Biochemist: This site on succinyl-CoA–3-ketoacid-CoA transferase from Rhodococcus mixes hydrophobic side chains with exposed loop backbone and scattered charges. How does a binder cover the greasy parts while satisfying the polar ones?

The target sequence is: MSADEAVADIPHGASIGVGGFGTAGVPWALVRALRAQGASGLTVVANNCGVNGAGLALLLHDRRIDRVIASYIGSNEEFARQYMSGEIEVELTPQGTLAERLRAGGAGIAAFFTPTGVGTLVSDGGMAHRYNSAGDVVKASAPKEIRRFGLGGREREYVLEEGIVTDYAFVRAAVADTAGNAIFRASAQNFNPDVAMAGRITVVEAERIVEPGELDPDSVQLSGVFVQRVVEVPDEVVA

The starting minibinder, of 67 residues, is: HDFDDDDKDKKKKAKKIKRLKKLFEQQLELFEIDFEFYGDDGVDEEFLEEEMEEFKKLLRKFLKEAN

The predicted pose of the binder on its target:
């Protein structure tokens, strides 16, 4: 199927997980197709919101995104500008925690306790999620539950984190088969499988599509059971 | 009156600077968490250092615009 066909049914207000770590494993073609399709009021879950003038930054430029859950603002000027002006709601979360929340959501695990973020703004609350037009905080993170566990015989504090599920997920793979089994390039393998697992409708943008049985089963990083749509995009040179 | 407009402008600038400081503190804390909890296994330290430096440049730009 084409990228345009794969995103055609995405409604306004949808939540979308978008793969990528920096520029690695970013589903550029699916994001461009979504931009052309016109959906707005979106919630985006991604490591970052794209790089200058490409990918998710274009959706931000077009004012298609209402809410973001991400780890890094980086050099994305439009993301930072819209956040501080109150145009979008933003939840910033550590990268490892974001990946685990997506994995948990995809596995049907509603919540988990982790030591990551204990004693920081992550656990203590007060992170600004939304500003109003006057620049005042109108939504802030609440304190999260802390609990002690003796995991591995060492008692320490853990903070409660909730799993994430999205209506759609977009990830770029190096190779997929027609059943949706996928292999990712480099650092994308550490994030894209988690994004893909958390989507109710997951679309894989693959550099190459092969027949089932042509992939080494020991190399598959994402089971096709999590994938509903596969799109072949051999070259993604546009950044 | 003219002095009322000046106070409004000062208040708007102060709020912008406060938002910029809060944004910096929040993002810096997340960078520190990623360094401390995932630096050995999860996150490319070189990538994090580059992202932090680019973020600092972005903040300096916005501080200049706020003035």
């Amino acid at each position: 199927m084409s990228a345009d066909e794969a995103v055609a049914d995405i409604p306004h207000g949808a939540s979308i997980g978008v793969g990528g770590f920096g520029t690695a494993g970013v589903p550029w073609a699916l994001v461009r197709a979504l931009r052309a399709q016109g959906a707005s009021g979106l919630t985006v879950v991604a490591n970052n919101c794209g790089v200058n003038g490409a990918g998710l930054a274009l959706l931000l430029h077009d004012r298609r995104i209402d809410r973001v859950i991400a780890s890094y603002i980086g050099s994305n000027e439009e993301f930072a500008r819209q956040y501080m002006s109150g145009e979008i709601e933003v939840e910033l979360t550590p990268q490892g925690t974001l990946a685990e929340r997506l994995r948990a959501g995809g596995a049907g695990i509603a919540a988990f306790f982790t030591p990551t973020g204990v004693g920081t703004l992550v656990s203590d609350g007060g992170m600004a999620h939304r500003y109003n037009s006057a620049g005042d905080v109108v939504k802030a993170s609440a304190p999260k539950e802390i609990r002690r566990f003796g995991l591995g015989g060492r008692e320490r504090e853990y903070v409660l984190e909730e799993g994430i599920v999205t209506d759609y997920a977009f990830v770029r793979a190096a190779v997929a088969d027609t059943a949706g089994n996928a292999i990712f390039r480099a650092s994308a393998q550490n994030f894209n499988p988690d994004v893909a697992m958390a989507g109710r409708i997951t679309v894989v943008e693959a550099e190459r599509i092969v027949e089932p049985g042509e992939l080494d089963p020991d190399s598959v990083q994402l089971s096709g059971v999590f994938v509903q749509r596969v799109v072949e995009v051999p070259d993604e040179v546009v950044a | 009156h003219d002095f009322d407009d000046d106070d409004k402008d000062k208040k708007k600038k102060a709020k912008k600077i406060k938002r910029l400081k809060k944004l910096f503190e929040q993002q810096l804390e997340l960078f520190e968490i990623d360094f401390e909890f995932y630096g050995d296994d999860g996150v490319d330290e070189e990538f994090l250092e580059e992202e932090m430096e680019e973020f600092k440049k972005l903040l300096r730009k916005f501080l200049k615009e706020a003035n």

Structural biologist: It lays two helices across the site. The structures and the direction of every binding change are computed, with no measurement to confirm them. Each mutant is compared with the reference, the best design so far.

Biochemist: Take Lys61Glu, in the binder's second helix. What does the lysine touch?

Structural biologist: It forms a salt bridge with the target's Glu77. The mutant is predicted to bind worse. Glu61 puts a negative charge beside Glu77, probably turning attraction into repulsion, so lysine stays.

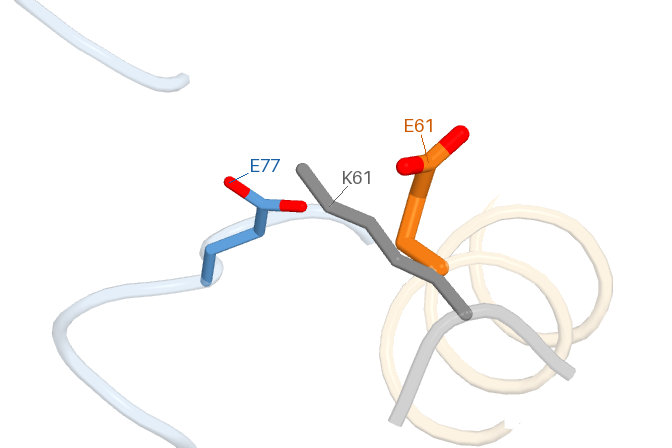
Lys61Glu beside the target's Glu77, with the old side chain gray, the new one orange and target residues blue. In every panel, a dashed line is a polar contact in that particular model; only those that persist from model to model count as bonds in the text.

Biochemist: What about Leu58Tyr, a turn earlier?

Structural biologist: Leu58 rests against the target's Ser75 and Glu77. The predicted effect is negative. Tyrosine keeps Glu77 but loses Ser75, and the binder's Lys22 and Gln26 lose contacts with the target's 126–128 loop. The bulky ring may shift the whole binder.

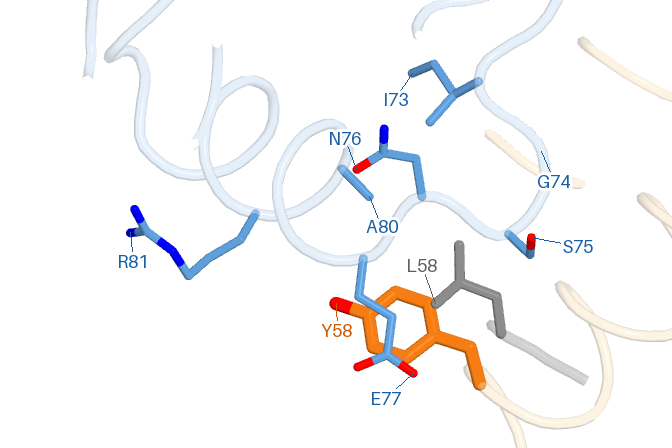
Leu58Tyr among target residues including Ser75 and Glu77.

Biochemist: And Ile33Thr, in the first helix?

Structural biologist: Ile33 covers the target's Pro94 and Thr120. The mutant is a poorer predicted binder. Threonine touches Pro94 and Thr116, while the binder's Asp34, Phe47 and Leu48 lose their hold on the target's Tyr72. A smaller, more polar residue may seat the helix less well.

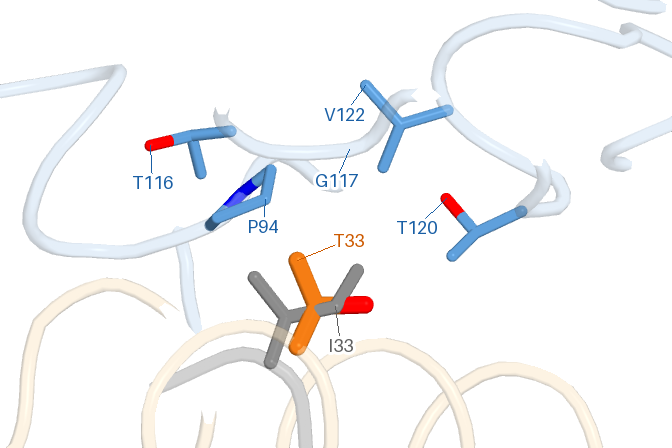
Ile33Thr with the target's Pro94, Thr116 and Thr120.

Biochemist: How does Leu23Glu fare?

Structural biologist: Leu23, in the first helix, sits among the target's Ile73, Tyr83 and Met84. This mutant is predicted to bind far worse, and no reliable arrangement of the complex emerges. Burying a carboxylate in that hydrophobic patch would likely cost water contacts that nothing replaces.

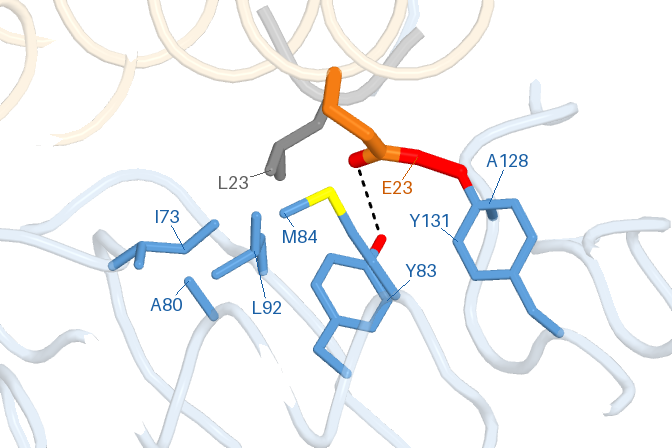
Leu23Glu near the target's Ile73, Tyr83 and Met84.

Biochemist: What does Glu29Met do?

Structural biologist: Glu29 lies along the target's Thr120 and Leu121, hydrogen bonding to the Leu121 backbone. Predicted binding is about the same. Methionine gives up that bond but reaches the target's Met127, possibly an even trade. The reference keeps glutamate.

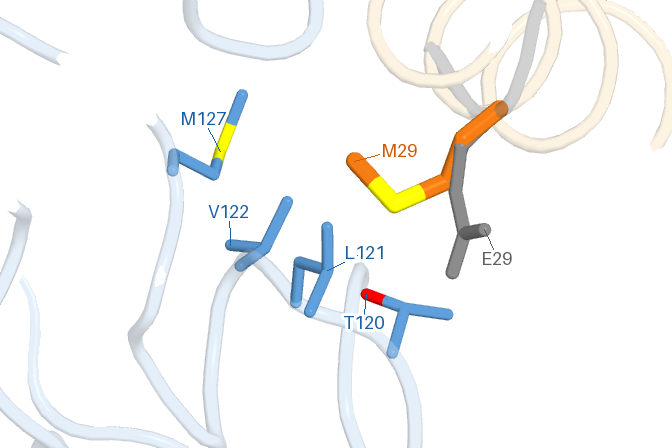
Glu29Met with the target's Thr120, Leu121 and Met127.

Biochemist: And its neighbor, Leu30Ile?

Structural biologist: Leu30 lies against the target's Leu92, Thr93 and Pro94. The mutant is predicted to bind better and becomes the reference. Isoleucine touches the same residues, while the binder's Glu54 gains contact with the target's Gly74 and a hydrogen bond to Ser75. Different branching may adjust the fit, though the local contacts don't explain the gain.

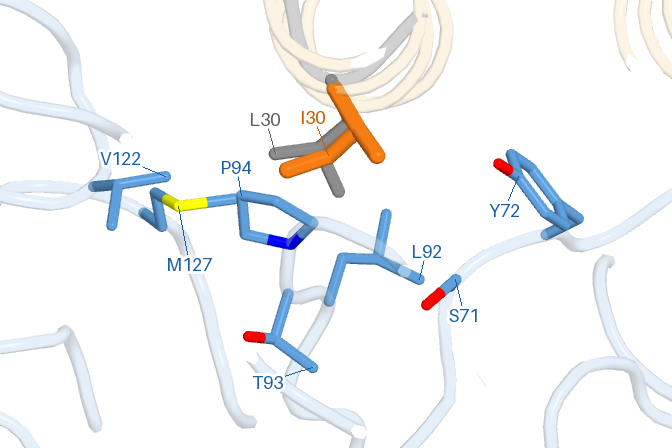
Leu30Ile with the target's Leu92, Thr93 and Pro94.

Biochemist: What happens with Lys15Trp, early in the first helix?

Structural biologist: Lys15 makes a salt bridge with the target's Asp136 and a hydrogen bond to the Ala134 backbone. The predicted effect is negative, so lysine remains. Tryptophan leans on Ala134 and the target's Gly135, which apparently cannot compensate for the lost polar interactions.

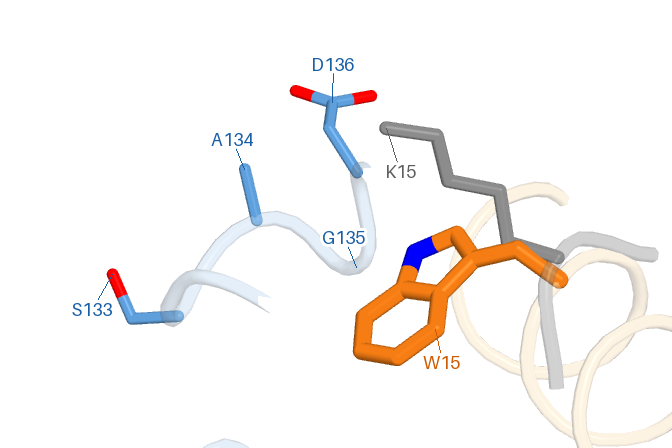
Lys15Trp beside the target's Ala134, Gly135 and Asp136.

Biochemist: Glu54Asp shortens an acid in the second helix. What follows?

Structural biologist: Glu54 touches the target's Gly74 and Ser75, hydrogen bonding to the serine. The mutant is a better predicted binder and takes over as the reference. Aspartate still touches both but lacks that bond, so the contacts offer no clear explanation. Perhaps a shorter chain sacrifices less flexibility against this loop.

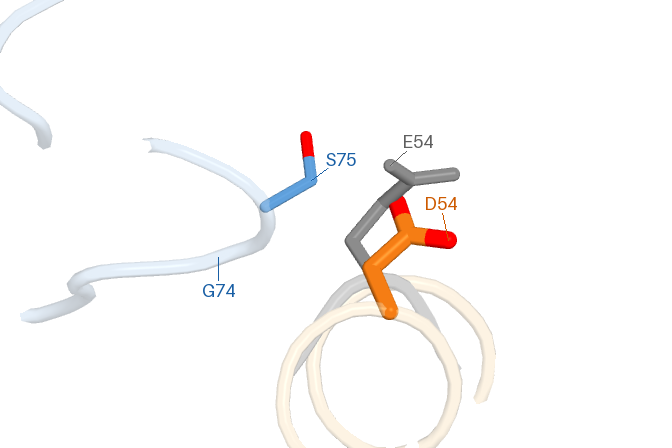
Glu54Asp beside the target's Gly74 and Ser75.

Biochemist: What about Phe37Tyr, late in the first helix?

Structural biologist: Phe37 rests on the target's Thr116. Predicted binding is essentially unchanged. Tyrosine keeps that contact, and its hydroxyl finds no target partner, so it seems to add little. Phenylalanine stays.

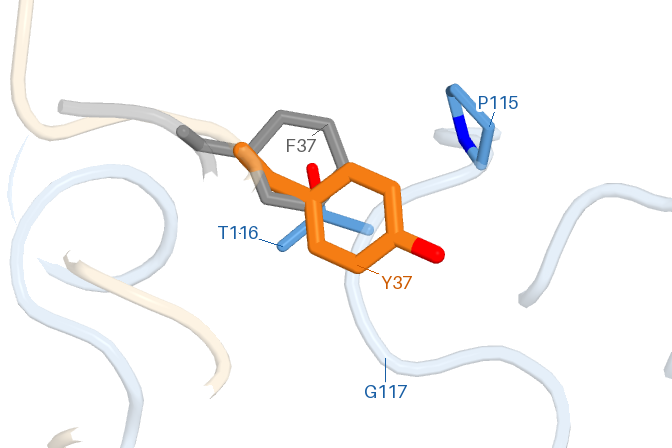
Phe37Tyr near the target's Pro115, Thr116 and Gly117.

Biochemist: And Asp54Ile?

Structural biologist: Asp54 lies against the target's Gly74 and Ser75. The mutant is predicted to bind worse. Isoleucine touches only Ser75, while the binder's Leu58 loses that serine and its Glu51 loses the target's Tyr72. A branched hydrocarbon probably suits this polar loop less than an acid does, and aspartate is retained.

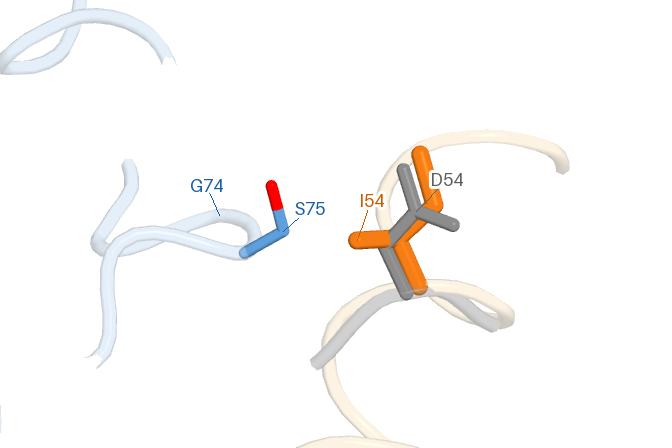
Asp54Ile beside the target's Gly74 and Ser75.

Biochemist: Does Lys22Arg, in the first helix, make a difference?

Structural biologist: Lys22 hydrogen bonds to the backbone of the target's Gly126. The predicted effect is neutral. Arginine preserves the bond and also touches the target's Ala128, apparently too little to matter, so the reference stands.

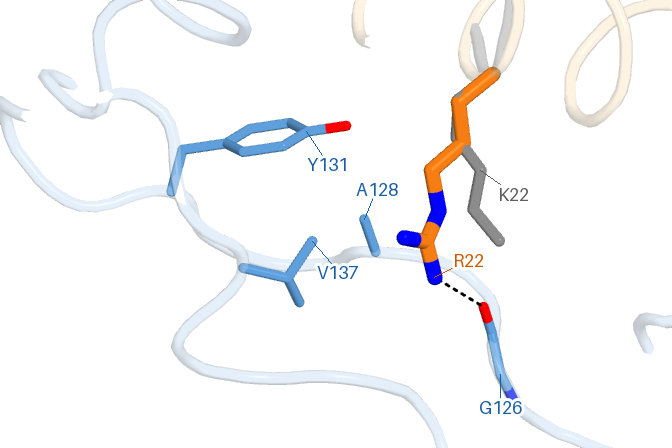
Lys22Arg with the target's Gly126, Ala128 and Tyr131.

Biochemist: What about Arg19Met, a turn earlier?

Structural biologist: Arg19 lies along the target's Met84, Tyr131 and Gly135 and hydrogen bonds to the Met84 backbone. The mutant is predicted to bind about equally well and is not adopted. Methionine touches the same residues without the bond, suggesting that a long side chain covering this surface does much of the work.

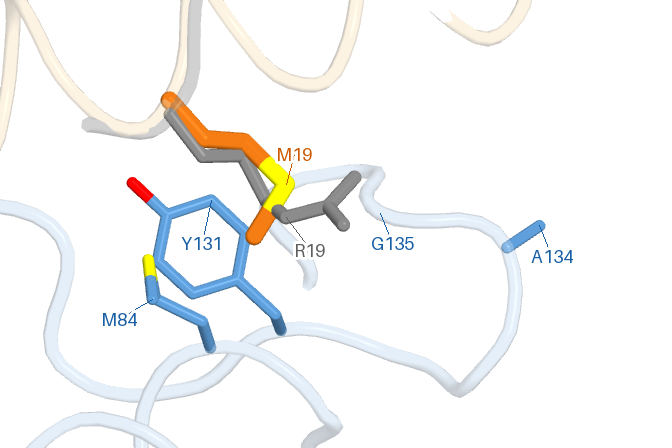
Arg19Met with the target's Met84, Tyr131 and Gly135.

Biochemist: And Asp44Met, at the start of the second helix?

Structural biologist: Asp44 has no lasting contact with the target. The predicted effect is positive, making this mutant the reference. Methionine reaches the target's Phe21, which the binder's Phe47 also touches. Its flexible, nonpolar chain plausibly extends the hydrophobic cover over that ring.

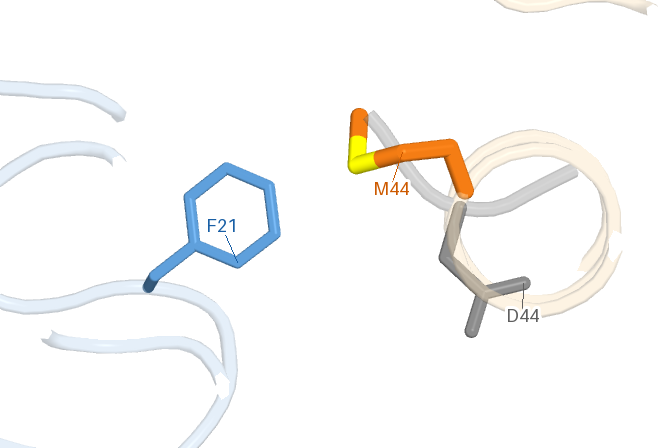
Asp44Met near the target's Phe21.

Biochemist: How does Phe37Tyr behave in this background?

Structural biologist: Here Phe37 touches the target's Gly96. Predicted binding stays level. Tyrosine adds contact with the target's Thr116 and a hydrogen bond to its Glu100, but that bond may merely replace ones to water. The reference keeps phenylalanine.

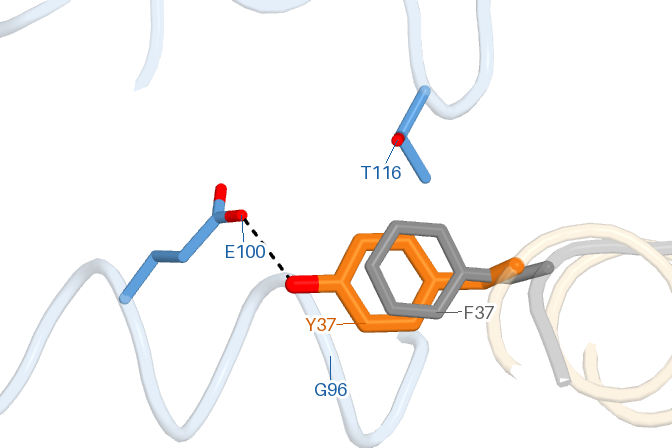
Phe37Tyr with the target's Gly96, Glu100 and Thr116.

Biochemist: What does Gln27Phe do, midway along the first helix?

Structural biologist: Gln27 hydrogen bonds to the backbone of the target's Ser71 and Ile73. The mutant is a poorer predicted binder, so glutamine stays. Phenylalanine meets the target's Tyr72, while the binder's Phe31 loses contact with it. The new ring probably competes for that surface and leaves the backbone groups unsatisfied.

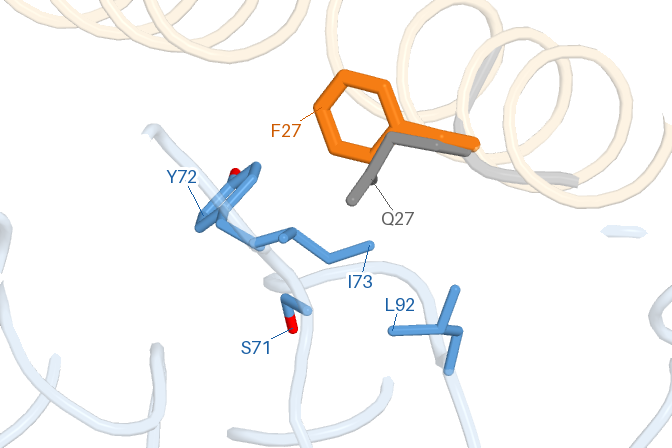
Gln27Phe with the target's Ser71, Tyr72 and Ile73.

Biochemist: And Lys22Arg, now that Met44 is present?

Structural biologist: Lys22 still bonds to the target's Gly126 backbone. Again, predicted binding hardly moves. Arginine keeps the bond and adds the target's Ala128, so the two bases look interchangeable. Lysine remains.

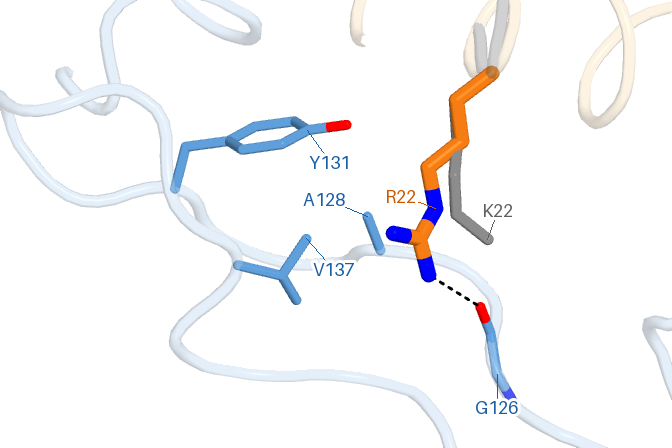
Lys22Arg in the Met44 background, with the target's Gly126 and Ala128.

Biochemist: What about Glu65Gln, near the end of the second helix?

Structural biologist: Glu65 pairs with the target's Arg81 in the starting design but has no persistent partner in the reference. The predicted effect is neutral, and glutamate stays. Glutamine finds no partner either, which suggests that the charge contributes little here.

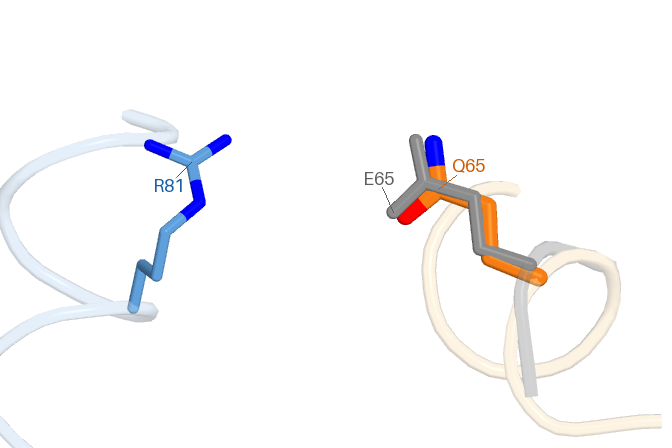
Glu65Gln near the target's Arg81.

Biochemist: And Lys22Gln?

Structural biologist: That replaces the lysine bonded to the target's Gly126 backbone. The mutant is predicted to bind much as the reference does and is not kept. Glutamine hydrogen bonds to the target's Tyr131 instead, so this position seems to accept different polar partners without needing a charge.

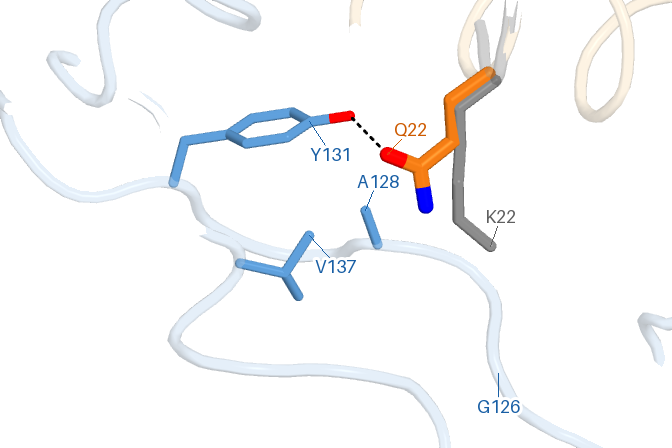
Lys22Gln with the target's Gly126 and Tyr131.

Biochemist: Which design comes out best overall?

Structural biologist: The one carrying Leu30Ile, Glu54Asp and Asp44Met. It is predicted to bind far better than the starting design, with a confidently modelled interface.

Its sequence is: HDFDDDDKDKKKKAKKIKRLKKLFEQQLEIFEIDFEFYGDDGVMEEFLEEEMEDFKKLLRKFLKEAN

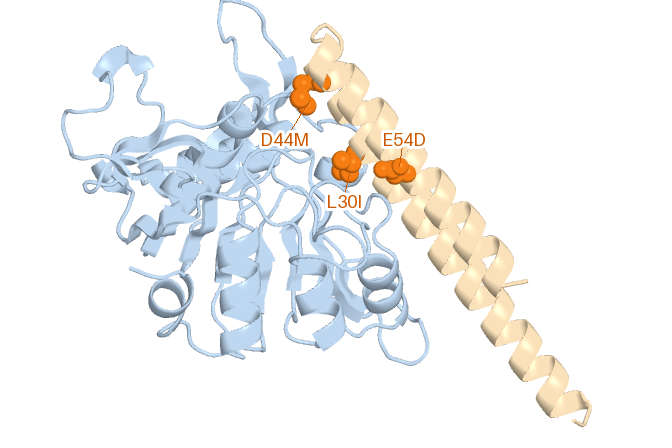
The final complex, with the target pale blue, the binder pale orange and the side chains of Leu30Ile, Asp44Met and Glu54Asp as orange spheres.

Biochemist: So what does this target want from a binder?

Structural biologist: The predictions favor aliphatic side chains on its hydrophobic patches: binder Leu23 against the target's Ile73, Tyr83 and Met84, Ile30 and Ile33 around its Pro94, and Met44 on its Phe21. Along the target's Gly74–Glu77 stretch, they favor a short acid at binder position 54 and leucine at 58.

They also favor specific polar pairings: binder Lys15 with the target's Asp136, Lys61 with its Glu77, and Gln27 with the backbone of its Ser71 and Ile73. Binder positions 19, 22, 29, 37 and 65 tolerate the substitutions tried, so an extra contact need not improve predicted binding.

Above all, the predictions argue against an acid at binder position 23. They also disfavor an acid at 61, threonine at 33, isoleucine at 54, and aromatic rings in place of Lys15, Gln27 or Leu58.